Interface replacements in a minibinder against a DNA repair methyltransferase

The target is methylated-DNA--[protein]-cysteine S-methyltransferase from Halothiobacillus.

Target sequence: MLQQKQNATITYTGVETPIGLVFAAFSRGALYRISSGTETEFLQNISPTAGEVPIRADSILNDYARQILAVFTGDTPAHLPLYLETLTPFQQKVLNMTAKIPRGQVRSYGWIAQAIGSPNAHRAVGTALAQNPLPFVIPCHRVVRADGQLGSYSGGGTAVKARLLTLEEVPVAQAAGKFIVPKPFEPIYQP

Starting binder sequence: MSEEMEELVEDFKSGKISFKEFMDRAYEIAKQDQDRQLEAMVELQELAEENFPEGSKEAIEADAKLDEIEKLGKQFAKEKKSKKKGKKKQ

Here is the predicted structure of the unmutated complex.
């Protein structure tokens, strides 16, 4: 009995961005994973299936690297296919709504929960956002607590989240060791 | 929503099980995969808000159970890595 699992070759590249070095991995021509930090940390988080090691391919991925940089500079990427097939239906709702938050604006976890039809489920929204495989590109850093505190950020910690918001010209205050977006910051949700 | 979670929610709403029993069984459902984890978190948050005031014993216990359910994400990541390593050994 033949039981073969097809594994896509995973390629990756490093991109110098305004927030530092970012690594991006591609599967079947689509962005599979992205994170800030070291190459070693990135590779540990994207461990290959079935003994295959991700292949660094800076030349081949150069056009995508430019599209990724555009995300940080405020330009719209012309073509950056995203690999989202593994997302759960709830994650898709959360990430799709998050993708609609304009650069320079933020929303609370509760606002997202209301917008996707689960108005009390702000912690589940937070968990879905923490599982975002494509931070920066899907802008989970634009989701903050209702009181304006930034909350956690899986894309490199709260300081990285503060830097991203500052880069996007969102007002971020620092008081008592915490980063806070001053209120008011979000519109009342209207379907 | 899975049929398993639908039945669990109905059992609580009808009074067949306590909120503590709901939370314990929701955790067991949440262990199955990421879809079940998020489903359990949504239902637990909705039921806690609908039935118990902020600051109540039950609301505090629900927050604690949600902490436990959130931690399952680390377990799913470890299980993914173990499956990849197991296939590698073949």
């Amino acid at each position: 009995m033949l039981q073969q699992k097809q594994n896509a070759t995973i390629t990756y590249t490093g991109v110098e961005t305004p927030i530092g070095l970012v690594f991006a991995a591609f599967s079947r021509g689509a962005l599979y994973r992205i994170s800030s930090g070291t190459e070693t940390e990135f590779l540990q988080n994207i461990s290959p299936t079935a003994g295959e090691v991700p292949i660094r391919a800076d030349s081949i991925l150069n056009d995508y690297a430019r599209q990724i940089l555009a995300v940080f500079t405020g330009d719209t990427p012309a073509h950056l296919p995203l690999y989202l097939e593994t997302l759960t239906p709830f994650q898709q709702k959360v990430l799709n709504m998050t993708a609609k938050i304009p650069r320079g604006q933020v929303r609370s976890y509760g606002w997202i929960a209301q917008a996707i039809g689960s108005p009390n489920a702000h912690r589940a929204v937070g968990t879905a956002l923490a599982q975002n495989p494509l931070p920066f590109v899907i802008p989970c850093h634009r989701v903050v607590r209702a009181d304006g505190q930034l909350g956690s950020y899986s894309g490199g910690g709260t300081a990285v989240k503060a830097r991203l918001l500052t880069l996007e010209e969102v007002p971020v205050a620092q008081a008592a060791g915490k980063f806070i977006v001053p209120k008011p910051f979000e519109p009342i949700y209207q379907p | 929503m899975s049929e398993e979670m639908e039945e669990l929610v109905e059992d609580f709403k009808s009074g067949k099980i306590s909120f503590k029993e709901f939370m314990d069984r929701a955790y067991e459902i949440a262990k199955q995969d990421q879809d079940r984890q998020l489903e359990a978190m949504v239902e637990l948050q909705e039921l806690a808000e609908e039935n118990f005031p902020e600051g109540s014993k039950e609301a505090i216990e629900a927050d604690a159970k949600l902490d436990e359910i959130e931690k399952l994400g680390k377990q799913f990541a470890k299980e993914k890595k173990s499956k990849k390593k197991g296939k590698k050994k073949q």

Every structure and every effect on binding described here is computed, not measured.

The first variant changes binder leucine 38 to valine and lysine 84 to leucine. Leu38, on helix 3, rests against target Phe90, Gln91, Thr127 and Ala128, while the loop residue Lys84 meets target Pro48 and Thr49. The pair is predicted to impair binding, so the starting design remains the incumbent. Val38 reaches only Phe90 and Thr127, and Leu84 just grazes the target. Valine may be too short for this patch, though either replacement could be responsible.

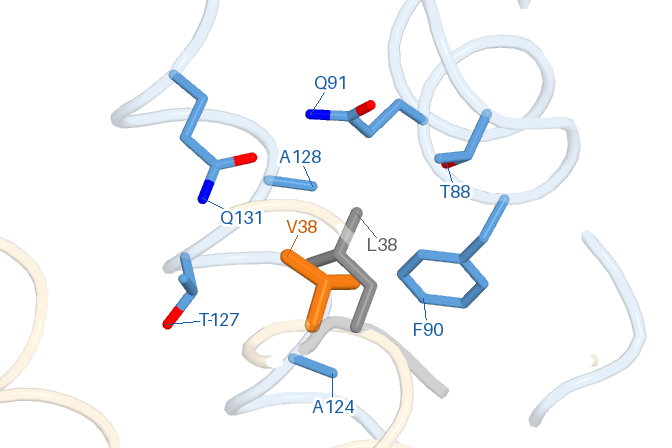
Leucine 38 to valine near target Phe90 and Thr127, with the old side chain gray, the new one orange and target residues blue. In every panel, a dashed line is a polar contact in that particular model; the text goes by what most predictions agree on, which may be fewer bonds.

Next come valine 42 to leucine and glutamate 46 to leucine, both on binder helix 3. Val42 touches target Phe90 and Ala121, and Glu46 hydrogen-bonds to target Asn120. The variant is predicted to be neutral and is not kept. Leu42 trades Ala121 for target Ala124, and Leu46 lies against Asn120 without hydrogen bonds. New bonds elsewhere, including one from binder Gln45 to target His122, may offset the loss.

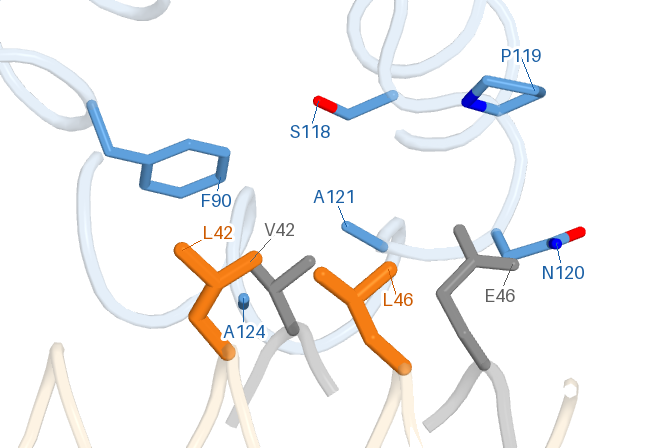
Valine 42 to leucine and glutamate 46 to leucine, beside target Phe90, Asn120 and Ala124.

Leucine 38 to glutamate is paired with methionine 41 to isoleucine. Binder Leu38 covers the patch around target Phe90, and Met41, a turn along the helix, lies on target Arg123, Ala124 and Thr127. This variant comes out far behind in the prediction, with no reliable placement on the target. Burying a carboxylate where leucine sat is a plausible cost, and the β-branched isoleucine may also suit the helix poorly.

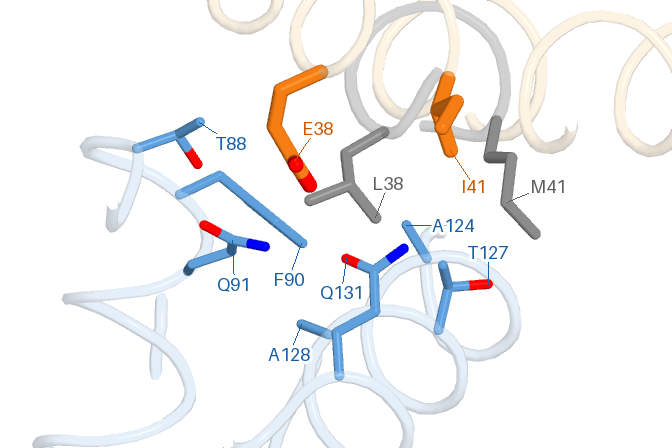
Leucine 38 to glutamate and methionine 41 to isoleucine, with target Phe90, Ala124 and Thr127.

Another variant combines leucine 38 to glutamate with glutamate 46 to lysine, altering the binder's contacts with target Phe90 and Asn120, respectively. By the model, it is much less likely to bind. No dependable complex emerges. Glu38 is a shared suspect with the preceding variant, but it is not tested alone, and the charge reversal at position 46 may contribute.

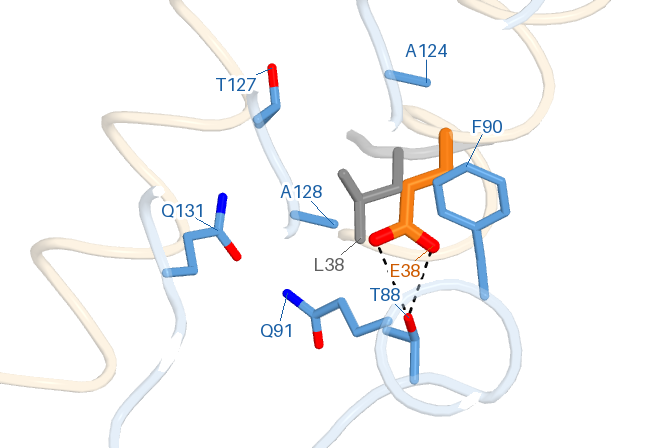
Leucine 38 to glutamate, among target Phe90, Gln91, Thr127 and Ala128.

Aspartate 35 to lysine comes with aspartate 63 to tyrosine. Binder Asp35 leans on target Thr88, while Asp63, on helix 4, makes a salt bridge and a backbone hydrogen bond to target Arg123. The combination is predicted to be strongly deleterious. The binder's position becomes too uncertain to read contacts from. Removing an acidic partner of Arg123 probably hurts, although the added lysine and the bulky ring could matter too.

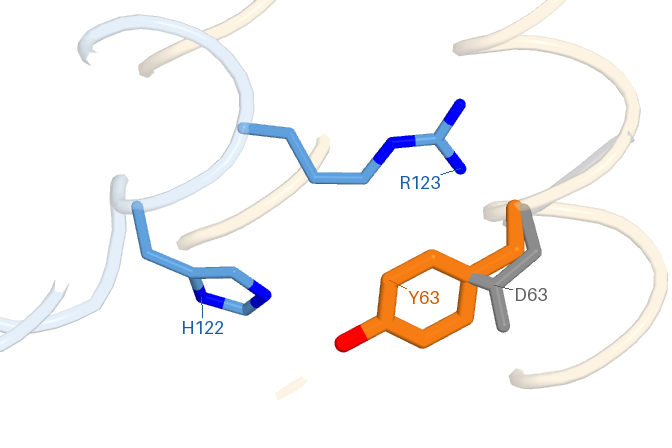
Aspartate 63 to tyrosine near target His122 and Arg123, with the variant laid onto the incumbent's pose.

The next replacements are isoleucine 17 to valine and glutamine 37 to alanine. Binder Ile17 sits in a loop without steady target contact, and Gln37, on helix 3, hydrogen-bonds to target Gln131. The variant is far inferior by the score and has no trustworthy docked arrangement. The known contacts do not readily explain so large a drop.

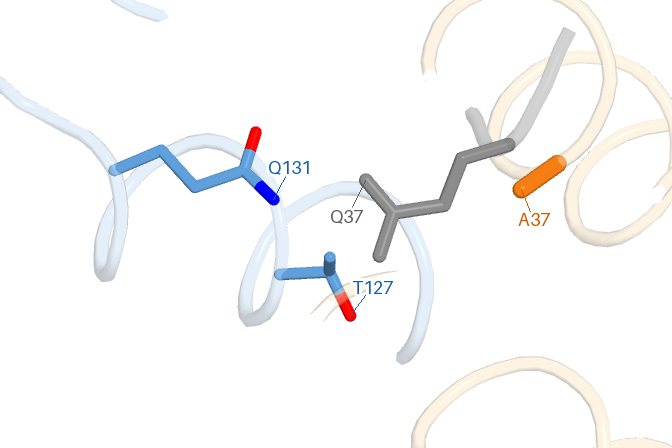
Glutamine 37 to alanine, beside target Thr127 and Gln131.

Aspartate 63 to valine is tried alone, still on the starting design. Asp63 is one of three helix 4 acids, with Asp67 and Glu70, that form salt bridges to target Arg123. The replacement comes out behind in the prediction. Val63 only brushes the arginine, and both the salt bridge and the backbone hydrogen bond are gone. This suggests that the acid contributes even with two others nearby.

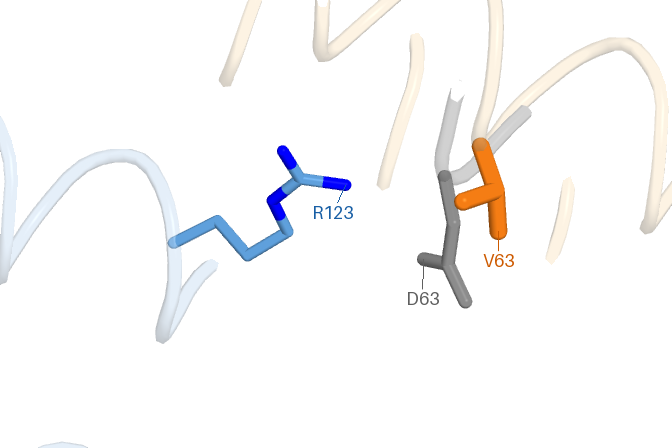
Aspartate 63 to valine, next to target Arg123.

Glutamine 34 to glutamate is combined with leucine 38 to phenylalanine. Binder Gln34 lightly touches target Thr88 and Gln131, and Leu38 sits against target Phe90, Gln91, Thr127 and Ala128. The pair is predicted to improve binding and becomes the incumbent. Phe38 keeps those partners, Glu34 only skims Thr88, and binder Gln37 loses its hydrogen bond to Gln131. The aromatic ring probably fills the patch beside Phe90 more completely, though its effect is not separated from that of Glu34.

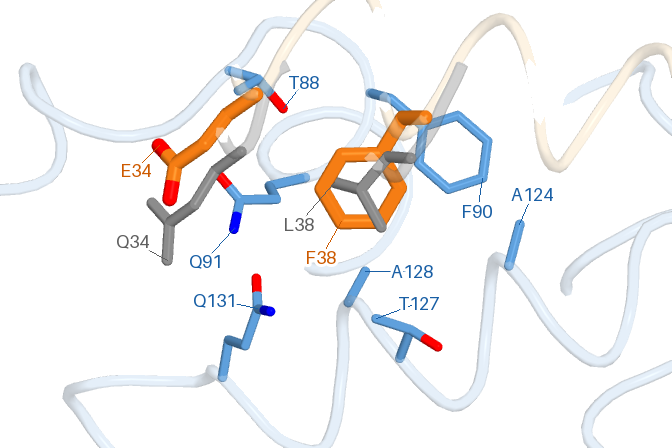
Leucine 38 to phenylalanine and glutamine 34 to glutamate, with target Thr88, Phe90 and Ala128.

On that background, glutamine 45 to glutamate is the only change. Gln45, on binder helix 3, contacts target Ala121 and Arg123 and hydrogen-bonds to the backbone of target Asn120, Arg123 and Ala124. The variant comes out ahead in the prediction and is carried forward. Glu45 keeps the packing and now bonds to the backbone of target His122, Arg123 and Ala124. These residues begin a helix, where exposed NH groups and a partial positive charge likely suit a carboxylate better than a neutral amide.

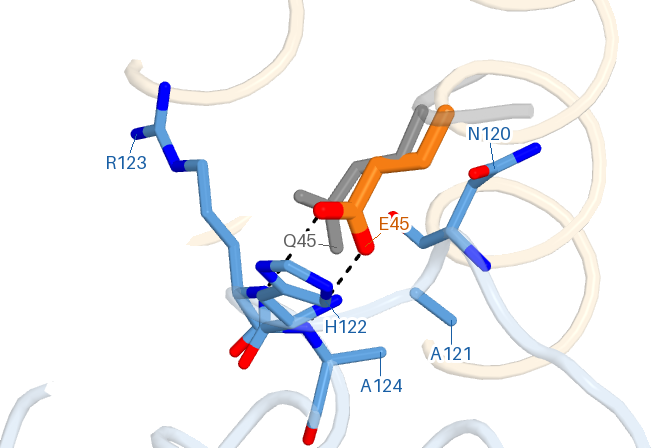
Glutamine 45 to glutamate, at target His122, Arg123 and Ala124.

Glutamate 46 to glutamine is tested with aspartate 67 to histidine. Binder Glu46 touches target Ser118 and hydrogen-bonds to the side chain and backbone of target Asn120, while Asp67 pairs with target Arg123. Together they are predicted to impair binding severely. Gln46 hardly reaches Asn120, and His67 hardly reaches Arg123. Weakening two polar anchors at once is the likely cause, with the share of each unknown.

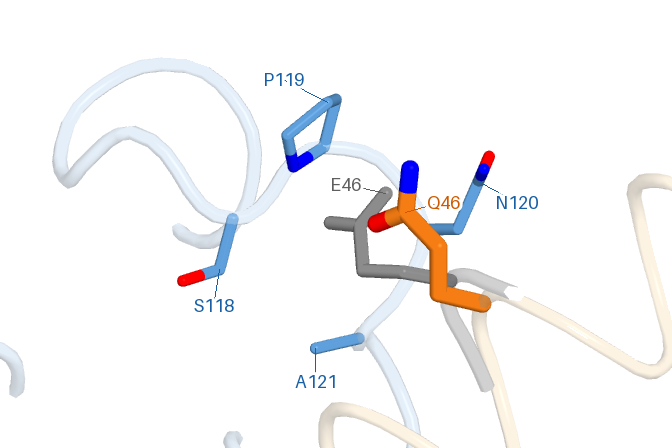
Glutamate 46 to glutamine, along the target loop from Ser118 to Ala121.

Valine 42 to lysine changes the binder residue lying between target Phe90 and Ala121. The model finds this variant far less likely to bind. Lys42 leaves Phe90 and contacts target Ser118 and Ala121, the binder shifts, and its Glu46 loses the hydrogen bonds to target Asn120. A long, charged side chain seems to fit badly in a nonpolar spot that accepts valine and, in an earlier pair, leucine.

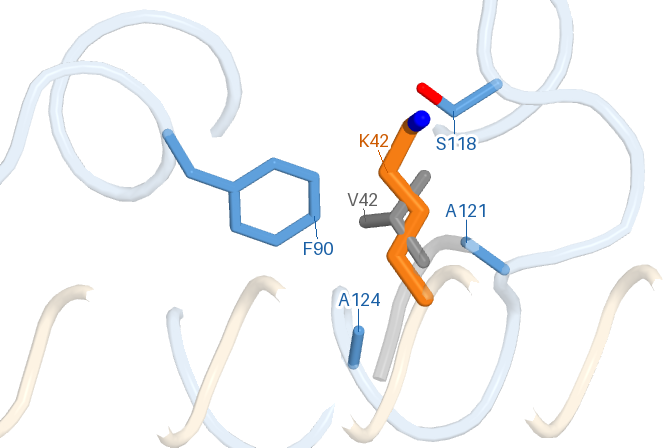
Valine 42 to lysine, among target Phe90, Ser118 and Ala121.

Glutamate 34 to isoleucine and aspartate 35 to glutamate alter neighbors on binder helix 3. Glu34 has glancing contact with target Thr88 and Gln131, and Asp35 rests on Thr88. The prediction is essentially unchanged, and the incumbent stays. Ile34 now settles against Thr88, while Glu35 also reaches target Pro89. Extra contact at this edge of the site apparently adds little.

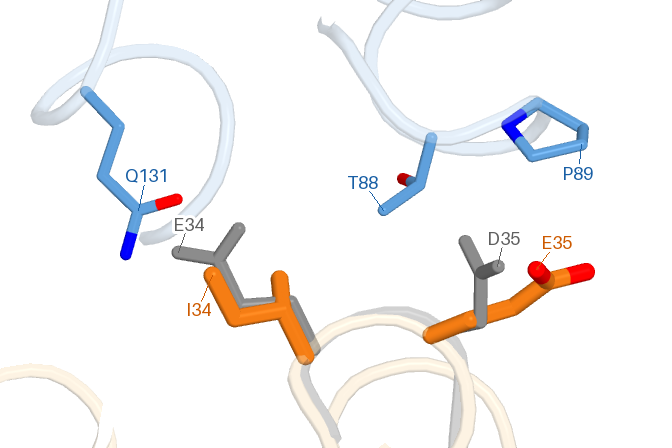
Glutamate 34 to isoleucine and aspartate 35 to glutamate, near target Thr88, Pro89 and Gln131.

Methionine 41 to glutamate accompanies glutamate 70 to aspartate. In the incumbent, Met41 lies against target Arg123 and Ala124, and Glu70 forms a salt bridge with Arg123. By the score, the variant is markedly inferior. The binder moves, Glu41 leaves Arg123 and hydrogen-bonds to target Thr127, and Asp70 loses the salt bridge. The new bond probably cannot repay the loss of methionine's nonpolar packing together with an acid too short to pair with the arginine.

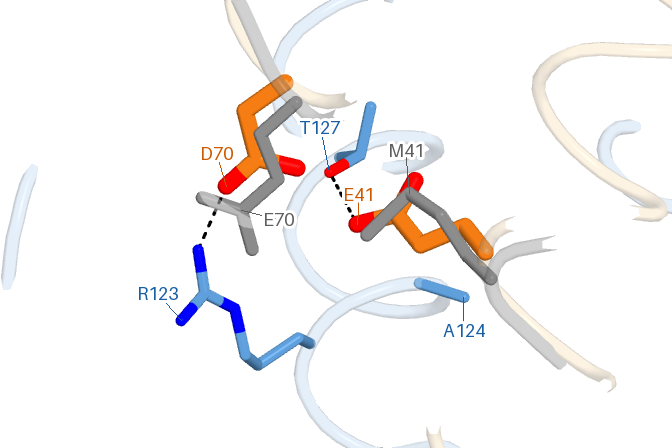
Methionine 41 to glutamate and glutamate 70 to aspartate, with target Arg123, Ala124 and Thr127.

Glutamine 37 to methionine, on helix 3, is joined by lysine 89 to arginine, in the binder's tail. Neither old residue has steady target contact in the incumbent. The pair is predicted to be beneficial, and both replacements are kept. Met37 grazes target Thr127, Arg89 finds no lasting partner, and the backbone of binder Gly73 gains a hydrogen bond to target Gln131. The effect may be indirect, since the new side chains' own contacts explain little.

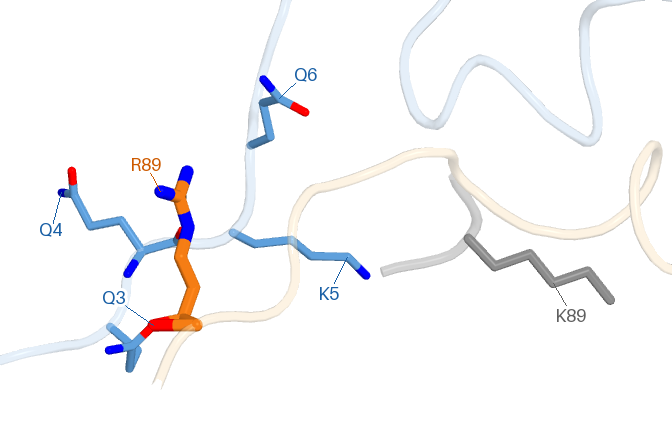
Lysine 89 to arginine, with target Gln3 through Gln6 and the old binder laid onto the new pose.

Glutamate 34 to phenylalanine is tried with glutamate 49 to glutamine. These helix 3 residues currently touch target Thr88 and Asn120, respectively. The variant falls behind in the prediction and is dropped. Phe34 contacts both Thr88 and target Gln131, Gln49 stays on Asn120, and binder Gly73 loses its bond to Gln131. The ring may disturb Gln131, or the loss of charge at position 49 may be the cost.

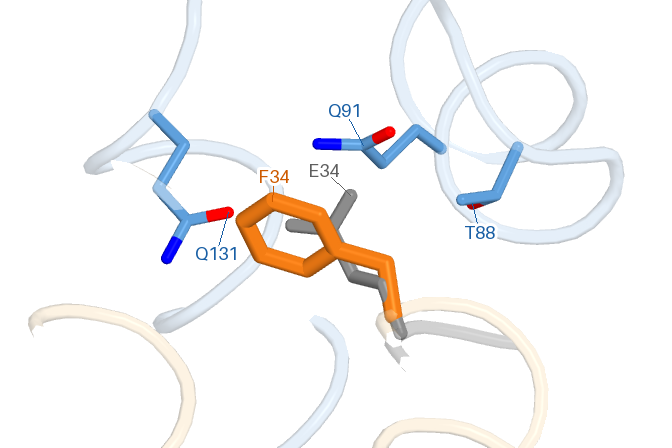
Glutamate 34 to phenylalanine, near target Thr88, Gln91 and Gln131.

Phenylalanine 38 to tyrosine adds a hydroxyl to the binder ring that meets target Thr88, Phe90, Gln91, Thr127 and Ala128. It is predicted to be neutral, so Phe38 is retained. Tyr38 keeps these contacts and hydrogen-bonds to Gln91, but binder Gly73 loses its bond to target Gln131 and binder Glu46 parts from target Ser118. The gain and the losses may cancel.

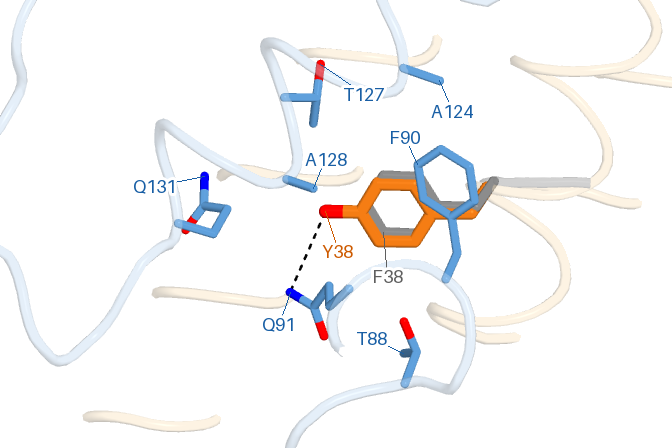
Phenylalanine 38 to tyrosine, among target Phe90, Gln91, Thr127 and Ala128.

Aspartate 35 to asparagine removes the charge from a binder residue resting on target Thr88. By the model, the variant is about as likely to bind as the incumbent, and it is not adopted. The binder shifts, yet Asn35 still touches Thr88, which suggests that this contact does not need a negative charge.

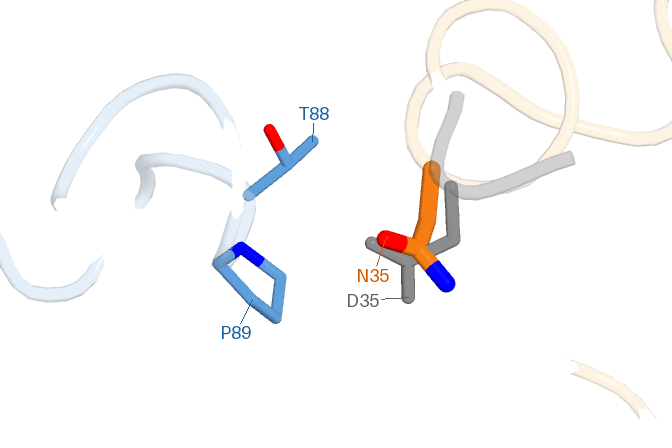
Aspartate 35 to asparagine, beside target Thr88 and Pro89.

The best design overall carries glutamine 34 to glutamate, glutamine 37 to methionine, leucine 38 to phenylalanine, glutamine 45 to glutamate and lysine 89 to arginine. It comes out far ahead of the start in the prediction, with a confidently modelled interface.

Final binder sequence: MSEEMEELVEDFKSGKISFKEFMDRAYEIAKQDEDRMFEAMVELEELAEENFPEGSKEAIEADAKLDEIEKLGKQFAKEKKSKKKGKKRQ

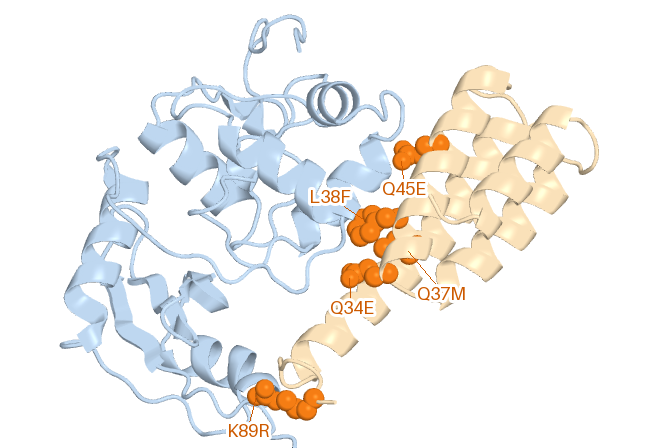
The whole final complex, with the target pale blue, the binder pale orange and side chains that differ from the start as orange spheres.

The predictions favor a binder whose helix 3 lays nonpolar side chains over target Phe90, Ala121, Ala124, Thr127 and Ala128. That means an aromatic ring at position 38, where phenylalanine and tyrosine do about equally well, methionine at 41, and valine or possibly leucine at 42. Variants that put a charge at any of these positions all fall far behind, though only Lys42 is tested alone.

Beside this patch, the predictions favor acids. Binder Glu45, facing the backbone of target His122 to Ala124, is the one gain traced to a single replacement. Binder Asp63, Asp67 and Glu70 surround target Arg123, and variants that remove or shorten one of them score lower, with the most direct evidence at position 63. Binder Glu46 holds target Asn120, although leucine is tolerated there alongside Leu42. Binder Met37 and Arg89 are favored as a pair, for unclear reasons. Positions 34 and 35 accept several side chains, but the pairs containing Phe34 or Lys35 are disfavored. By the model, the main things to avoid are charge in the nonpolar patch and loss of the acids around Arg123.